An antibody Fv against a bacterial ferredoxin, swap by swap

A loop proline, the first of two in a row, stood out at the binding site on the ferredoxin subunit of bacterial bifunctional 3-phenylpropionate/cinnamic acid dioxygenase. Its ring offered a small, rigid, nonpolar surface in a site that also held histidines and a group of glutamates.

The target sequence was: MGKIKVLNIDDLDNNQSKVINVEDKEIAVFNVDGEFFAIDDKCSHADESLSEGEVYDCKVECPAHGAEFDLKTGEALTPPASKGVTCYKTTTDENSIYIEVEKDA

The starting antibody Fv, with heavy (HC) and light (LC) variable domains, was: VH: QVQLQQSGPRLVRPSQTLSLTCAISGDSLSSTKTYWSWIRQSPSRGLEWLGRTFYYGSWKNDYAVSVKSRITVNPDTSRNQFTLQLNSVTPEDTALYYCARSTVSEDGGERGFDYWGQGTLVTVSS VL: QSALTQPASVSGSPGQSITISCTGTSSDIGKFNIVSWYQQHPDKAPKVLLYEVSKAPSGVSSRFSGSKSGNTASLTISGLQAEDQADYHCSSFRSRSQWVFGGGTKLTVL

The two are predicted to dock like this:
Amino acid sequence: MGKIKVLNIDDLDNNQSKVINVEDKEIAVFNVDGEFFAIDDKCSHADESLSEGEVYDCKVECPAHGAEFDLKTGEALTPPASKGVTCYKTTTDENSIYIEVEKDA
Amino acid sequence: QVQLQQSGPRLVRPSQTLSLTCAISGDSLSSTKTYWSWIRQSPSRGLEWLGRTFYYGSWKNDYAVSVKSRITVNPDTSRNQFTLQLNSVTPEDTALYYCARSTVSEDGGERGFDYWGQGTLVTVSS
Amino acid sequence: QSALTQPASVSGSPGQSITISCTGTSSDIGKFNIVSWYQQHPDKAPKVLLYEVSKAPSGVSSRFSGSKSGNTASLTISGLQAEDQADYHCSSFRSRSQWVFGGGTKLTVL
């Protein structure tokens, strides 16, 4: 597990999201009312970007068919998704957002 | 052959709770990829989806924004039925109430409501 | 007011084709391709004709076809018959796990 700076806090406004690339992984980072969440950007059901999905009640809605994922855990909450997505632990300091990412094999 | 049979009172006084039951035969309430909805119809608002219950790892609900503060839809697996409770009714809740089934489609979307109950006309009046 | 707008009525003669439109916002109908159409005869529950814009369940006539472009879905009934006289409803599964309906269209066969 490595802790990696991915964004400045000022780079991600409230209720916004960004896709970042870390070690060949595309990760969506969400700001939800001052809390930060990070999950795989690719929906487990379809080739769609979760960073482009609508966020509400601390979950994100995949743009394809509206499958919902928990931002805190990556759990798939509704059909058609059958699997969750990887959820990454986030931390912050005064200026920066960090995530914990497994090293590539 | 899936059938949905509704029951419940047809007259409810304002401020009381409207309660209806939908009994399922020919299918299981716990069927995977299946949603169980309540829909109502009135001359002034047409068809209006109210909410649903479904099983996905646990029992879950989705509710229409317009009624979310007043509605509960509950499964009863032992009786293979589900219920509607709508609290604090007004005459504007007078409508023909249906229960209905829908399912996840083969490509991950959602089929329409393919089976409907017989309908229950509920009047909210003093 | 319904989230989806349909014409209040349409009419046609036997053998003709008619089209019923269903229009909403991007959030209500533009975001997904999960649109259904229902036929409702007097004193009966709605019967699904099409789902996911253009797919028909088993037993539904190929005279019913559907399409969607942007925020507008359409139901086309070809070879109009007397028994097609009914109310027609569109619905869409919108963002935030909500179903919304159109206001309905009364079809008269002249």

All structures and binding effects here came from computation, and none was measured. Numbering is sequential along each chain, and residues without an HC or LC label belong to the target.

At the start, that proline, Pro79, lay against HC Phe54, HC Tyr56 and HC Val104. LC Phe32 covered Glu61 and the stretch from Pro63 to Gly66, while LC Lys31 and LC Arg96 formed salt bridges to the acidic strands. Each candidate was built on the best design so far, called the reference, and compared with it.

The first candidate combined HC Tyr56Leu in CDR-H2 with LC Ser97Asp in CDR-L3, and it scored above the start. The leucine stayed against Ala76, Leu77 and Thr78 but gave up the tyrosine's contact with Pro79 and its hydrogen bond to the Ala81 backbone. The aspartate traded a hydrogen bond with Glu68 for one with the target's Tyr56, leaving its negative charge near Glu68. Elsewhere, the backbone of HC Gly108 gained a hydrogen bond to His45. Neither swap could be credited alone, and both entered the reference.

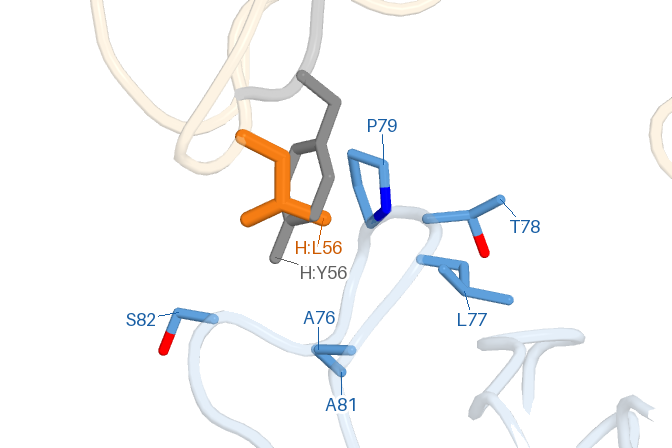
HC Tyr56Leu is shown beside Ala76 to Pro79, Ala81 and Ser82, with the old side chain gray, the new one orange and target residues blue. The close-ups each come from a single predicted structure, whose polar contacts are dashed; only those that persist from model to model count as bonds in the text.

HC Asp107Glu, in CDR-H3, scored about level with the reference and was not kept. Either acid only grazed His45 and His65, so the extra methylene apparently found nothing useful to reach. LC Asp97 lost its hydrogen bond to the target's Tyr56 at no evident cost.

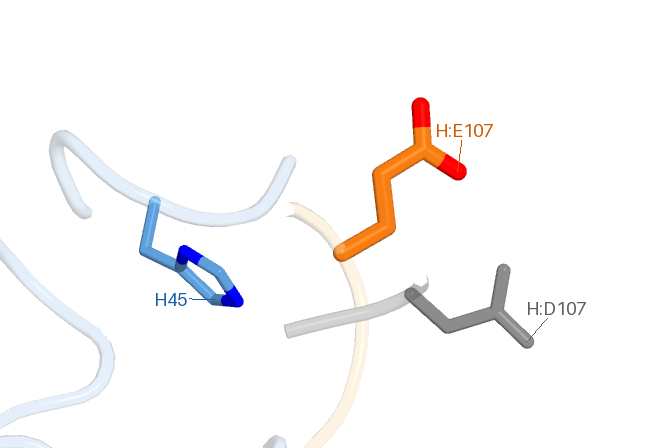
HC Asp107Glu is shown near the target's His45.

With HC Glu110Val in CDR-H3 and LC Ser95Asn in CDR-L3, the predicted effect was negative. The glutamate had made no steady target contact, and the serine had only brushed Glu54 and Glu61. The candidate could not be placed reliably on the target, so contacts did not explain the loss. Both swaps were dropped.

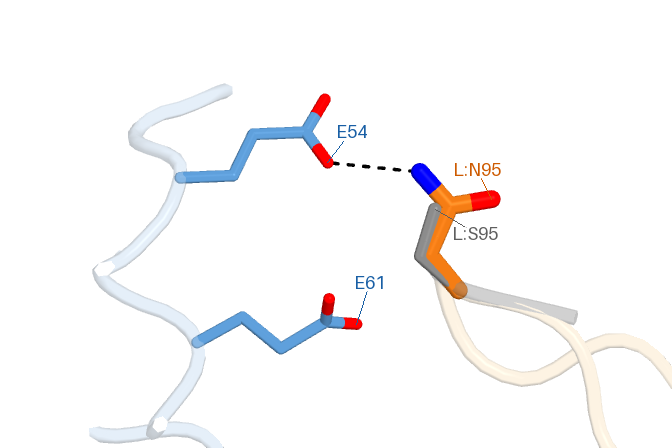
LC Ser95Asn is shown with the target's Glu54 and Glu61.

HC Gly108Lys, in CDR-H3, was expected to give a weaker binder and was set aside. The lysine rested against His65, and the backbone of neighbouring HC Asp107 gained a hydrogen bond to that histidine, but the glycine's backbone bond to His45 disappeared. Glycine can adopt backbone angles that are costly for other residues, and this loop may have relied on that freedom.

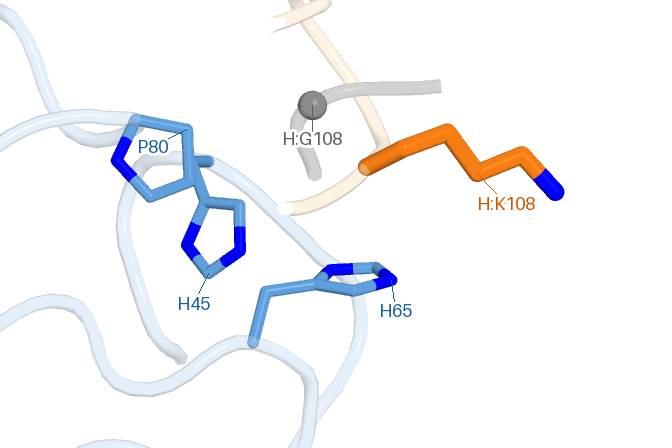
HC Gly108Lys is shown among the target's His45, His65 and Pro80.

A candidate pairing LC Phe93Thr with LC Ser95Tyr, both in CDR-L3, scored far below the reference, which stayed as it was. The phenylalanine had lain against Gly66, and the serine had sat at the fringe of Glu54 and Glu61. No dependable binding arrangement emerged for the candidate. Removing one aromatic ring or crowding in another could have disturbed the loop, but the effects were not separable.

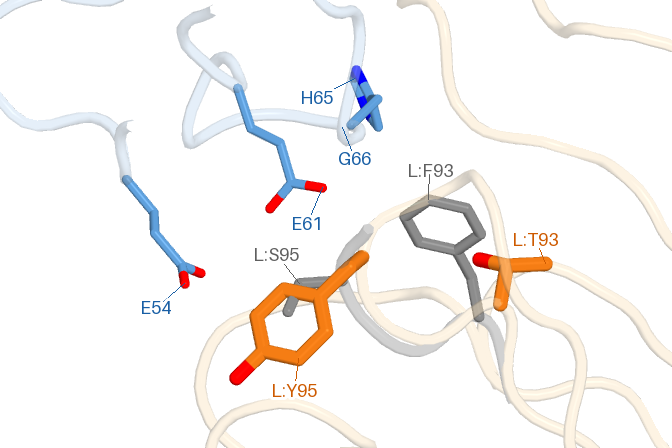
LC Ser95Tyr and LC Phe93Thr are laid onto the earlier design's pose, beside Glu54, Glu61, His65 and Gly66.

The modelled interface deteriorated with HC Gly108Leu, and the glycine stayed. Leucine touched His45 and Pro80 and made a backbone hydrogen bond to His65, in place of the one to His45. A charged and a nonpolar side chain had now both cost something here, which suggested that bulk or backbone shape mattered more than the added contacts.

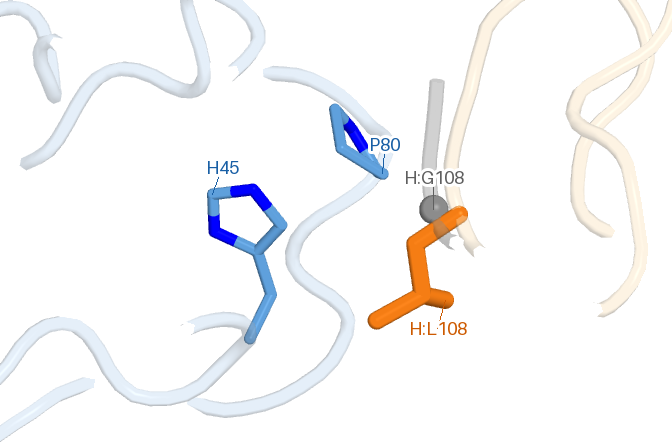
HC Gly108Leu is shown with the target's His45 and Pro80.

HC Tyr35Asn, in CDR-H1, was expected to give a stronger binder and joined the reference. The tyrosine had leaned on Pro79, whereas asparagine hardly reached it, and HC Arg52 now settled against the proline. One plausible reading was that removing a large ring gave neighbouring side chains room to fit better. A residue can touch the target and still be a poor choice for its position.

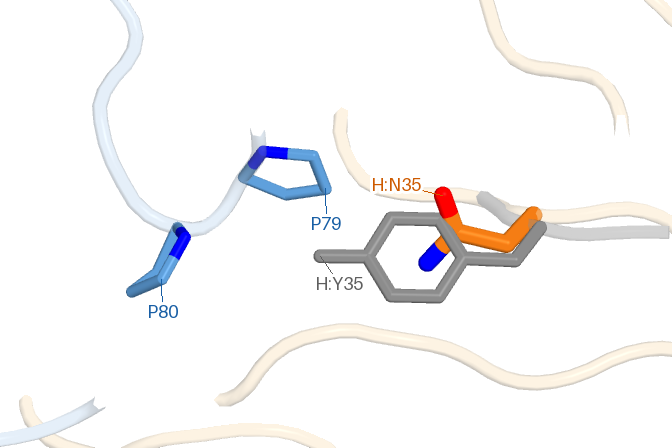
HC Tyr35Asn is shown next to the target's Pro79 and Pro80.

For HC Lys60Ser, in CDR-H2, the predicted effect was neutral, so the lysine remained. It had formed a salt bridge with Glu75 and lain along Leu77, while serine made no lasting contact. HC Arg52 also came away from Pro79. The contacts did not explain why these losses cost so little, although exposed salt bridges often contribute little because water solvates the separated charges well.

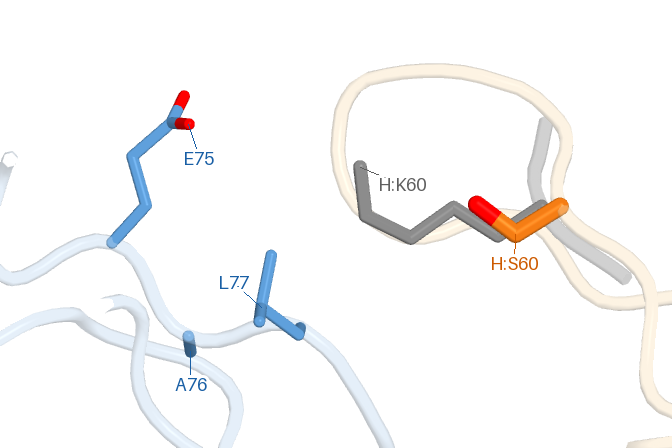
HC Lys60Ser is shown beside the target's Glu75, Ala76 and Leu77.

The modelled interface improved with HC Glu110Tyr, which was carried forward. In the reference, the glutamate had just skimmed Pro79. Tyrosine lay against Pro79 and Pro80 and hydrogen-bonded to the Pro79 backbone. Aromatic faces pair well with proline rings, and a hydroxyl can donate to a backbone carbonyl where a carboxylate cannot, which probably accounted for the gain. Elsewhere, HC Gly108 added a backbone bond to His65, and LC Asp97 lost its bond to the target's Tyr56.

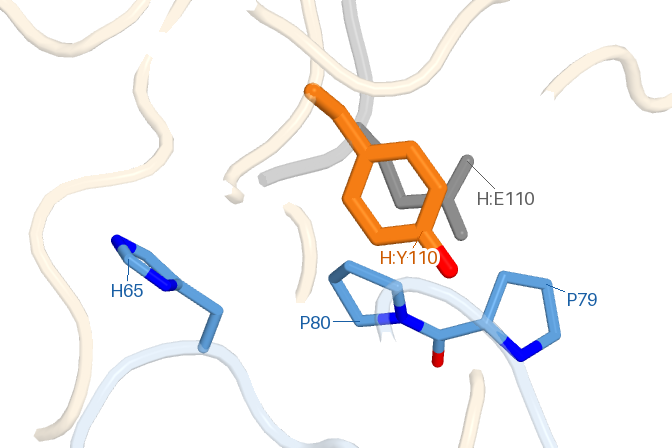
HC Glu110Tyr is shown with the target's His65, Pro79 and Pro80.

HC Leu56Phe scored far below this new reference and was discarded. Like leucine, phenylalanine covered Ala76 through Thr78, but it reached Pro79 instead of Ser82. Some contacts appeared elsewhere, including HC Val104 with Pro79. However, HC Arg52 left Pro79, HC Phe54 left Thr78, and HC Gly108 lost its bond to His45. The rigid ring seemed to fit only by shifting its neighbours.

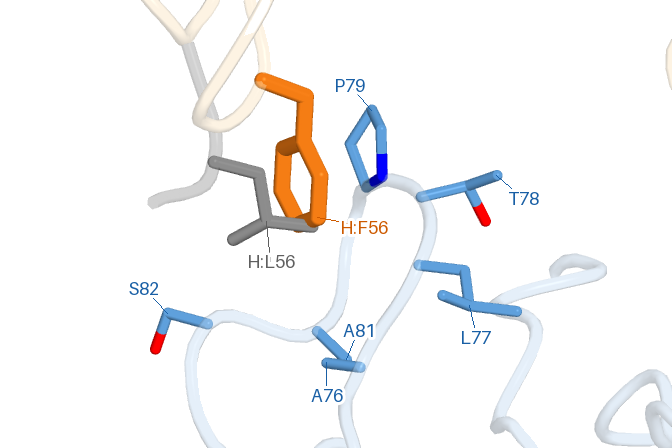
HC Leu56Phe is shown against the target's Ala76 to Pro79, Ala81 and Ser82.

HC Phe54Leu in CDR-H2, together with LC Phe32Thr in CDR-L1, was expected to yield a much weaker binder. The HC ring had covered Thr78 and Pro79, and the LC ring had spread across Glu61 and Pro63 through Gly66. The candidate's position on the target was too uncertain to read new contacts. Smaller side chains presumably could not replace one or both of those broad surfaces, and both phenylalanines were retained.

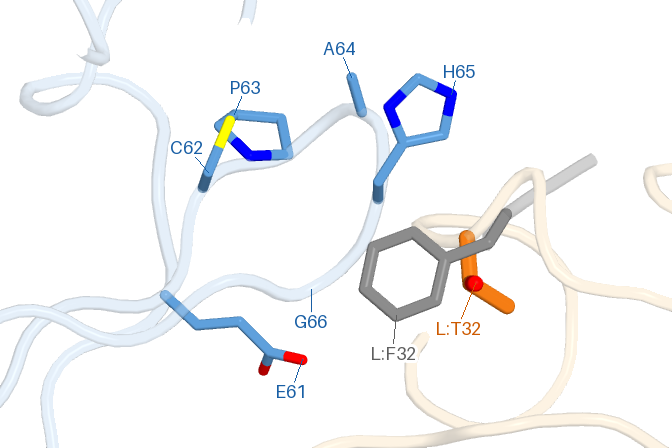
LC Phe32Thr is shown over the target's Glu61 to Gly66.

HC Asn35Val left the modelled interface about as good as before, and asparagine was kept. By now the asparagine had no stable contact with the target. Valine reached Pro79, and LC Phe93 regained Gly66, without a clear benefit. Since a polar and a nonpolar residue served equally, being smaller than tyrosine looked like the useful property here.

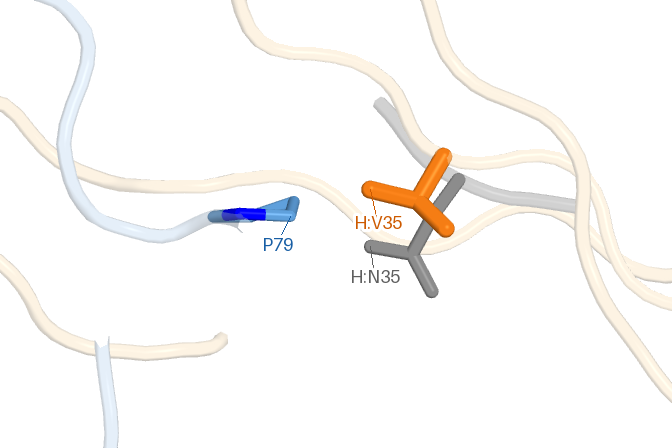
HC Asn35Val is shown beside the target's Pro79.

The predicted effect of HC Arg52Phe with HC Leu56Met, both in CDR-H2, was strongly negative, and neither was adopted. Phenylalanine met Pro79 as arginine had done. Methionine preserved the leucine's contacts with Ala76, Thr78 and Ser82 but lost Leu77. LC Asp97 no longer sat close to Glu68, yet any relief was evidently outweighed. This pair alone could not show which swap was responsible.

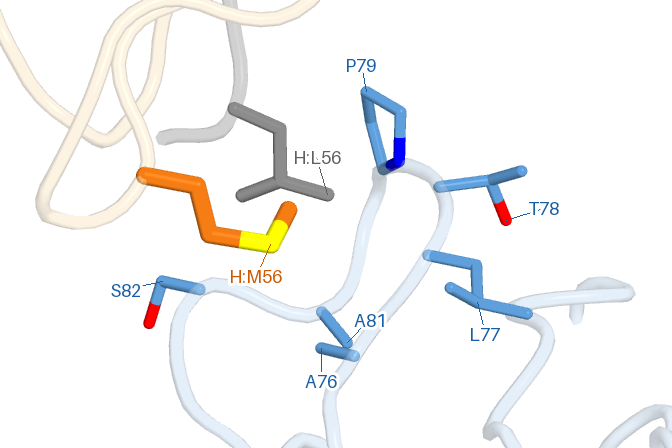
HC Leu56Met is shown with the target's Ala76 to Pro79, Ala81 and Ser82.

HC Arg52Phe by itself also scored far below the reference, so arginine stayed. Both side chains touched Pro79, and the contacts offered no explanation. Arginine's flexibility or charge may have supported the surrounding loops in a way that a rigid, neutral ring could not. Because this swap sufficed for a large loss, the effect of the preceding methionine remained unresolved.

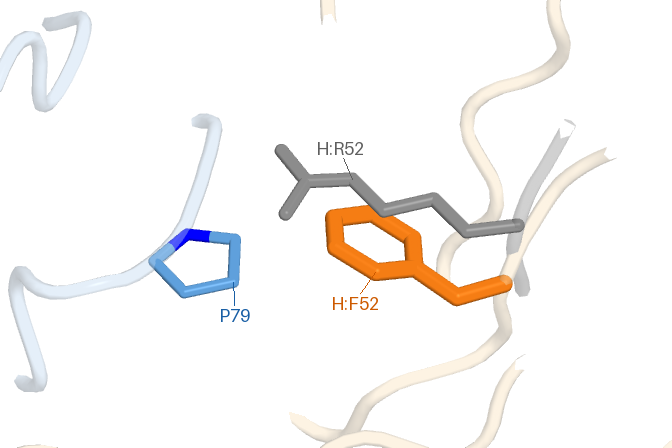
HC Arg52Phe is shown next to the target's Pro79.

With HC Leu56His and LC Asp97Asn, the modelled interface deteriorated sharply, and the reference held. Histidine hydrogen-bonded to the backbones of Ala76, Thr78 and Ala81 and, like phenylalanine, touched Pro79 rather than Ser82. Asparagine removed the negative charge near Glu68 and bonded to Thr78 and the Gly66 backbone. Meanwhile HC Arg52 lost Pro79, HC Gly108 lost His45, and HC Tyr110 lost Pro80. New hydrogen bonds must repay the cost of shedding water, and these may not have covered both that and the rearrangement. Neither swap could be singled out.

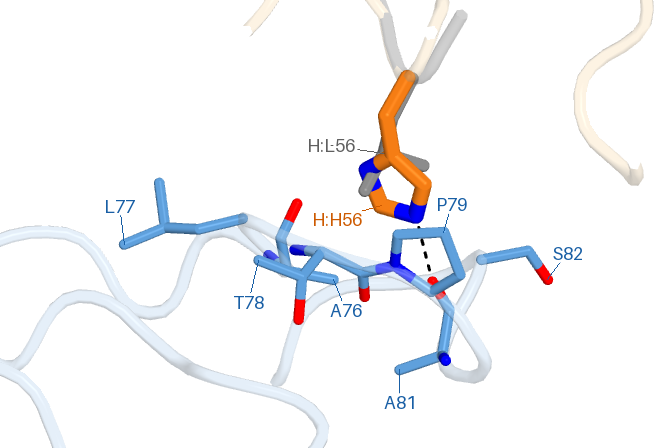
HC Leu56His is shown beside the target's Ala76 to Pro79, Ala81 and Ser82.

LC Ser95Gly with LC Asp97Ser scored above the reference and replaced it. Serine, the starting residue at LC position 97, hydrogen-bonded to Glu68 where aspartate had set one acid near another. Glycine retained only a faint touch on Glu61, losing that on Glu54. LC Phe93 returned to Gly66, although HC Arg52 left Pro79, HC Tyr110 left Pro80, and HC Gly108 lost its bond to His65. Relief of charge repulsion was a plausible reason for the gain, but the glycine's flexibility could also have contributed.

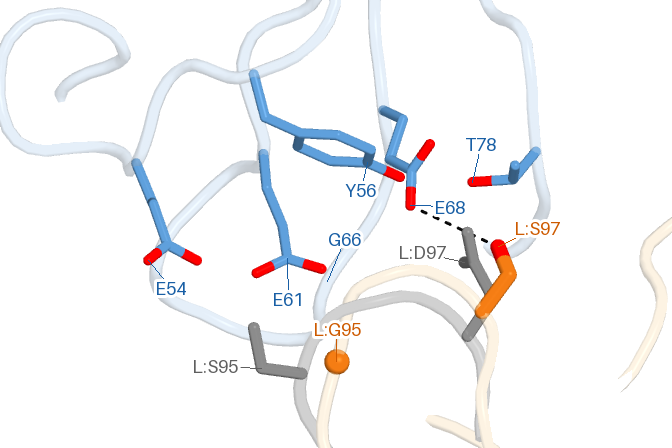
LC Asp97Ser and LC Ser95Gly are shown with the target's Glu54, Tyr56, Glu61, Gly66, Glu68 and Thr78.

HC Phe54Met with HC Gly108Ser was expected to be a weaker binder and was not taken forward. Methionine still met Thr78 and Pro79, and serine preserved the backbone bond to His45. HC Val104 gained Pro79, but HC Leu56 came away from Ala76, Leu77 and Ser82. The phenylalanine may have helped to seat that nearby leucine, though replacing the glycine could have carried its own cost.

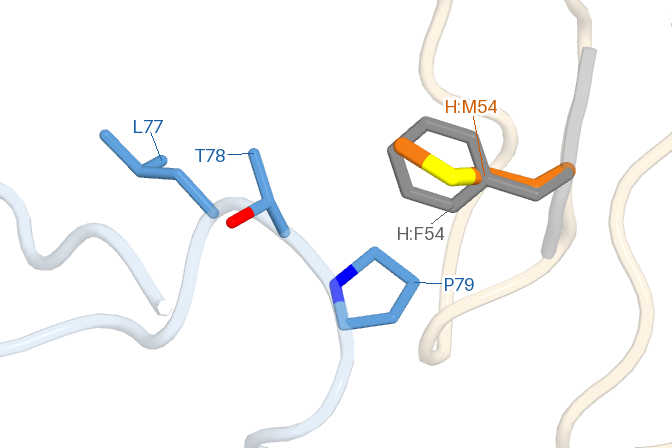
HC Phe54Met is shown against the target's Leu77, Thr78 and Pro79.

The best design overall therefore carried HC Tyr35Asn, HC Tyr56Leu, HC Glu110Tyr and LC Ser95Gly, with LC Ser97 as at the start. It scored far above the starting Fv, and its interface was predicted with confidence.

Its sequence was: VH: QVQLQQSGPRLVRPSQTLSLTCAISGDSLSSTKTNWSWIRQSPSRGLEWLGRTFYLGSWKNDYAVSVKSRITVNPDTSRNQFTLQLNSVTPEDTALYYCARSTVSEDGGYRGFDYWGQGTLVTVSS VL: QSALTQPASVSGSPGQSITISCTGTSSDIGKFNIVSWYQQHPDKAPKVLLYEVSKAPSGVSSRFSGSKSGNTASLTISGLQAEDQADYHCSSFRGRSQWVFGGGTKLTVL

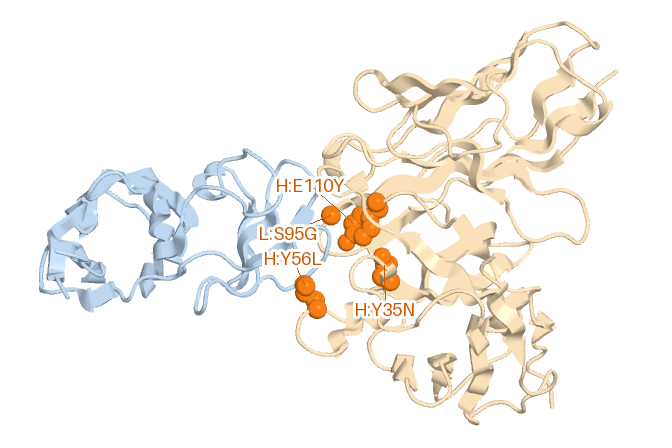
The whole final complex is shown with the target pale blue, the binder pale orange and the side chains that differ from the start as orange spheres.

Along the target loop from Ala76 to Ser82, the predictions favored a closely fitted, largely nonpolar HC surface: HC Phe54 on Thr78 and Pro79, HC Leu56 beside it, and HC Tyr110 offering Pro79 both a ring and a hydrogen bond. They also favored a compact residue at HC position 35, arginine over phenylalanine at HC position 52, and glycine at HC position 108, where the backbone met His45. The salt bridge from HC Lys60 appeared dispensable.

On the LC side, the favored design kept aromatic LC Phe32 across Pro63 to Gly66 and LC Phe93 on Gly66, although each was only replaced alongside another swap. It met Glu54 and Glu61 with LC Lys31 and LC Arg96, which were never varied, and paired LC Gly95 with a small, neutral hydrogen-bonding partner for Glu68, LC Ser97. The predictions argued against rings at HC position 56, large side chains at HC position 108 and an acid facing Pro79, and less certainly against an acid beside Glu68. Extra contacts alone did not ensure a better predicted binder, particularly when they came at the expense of those made by neighbouring residues.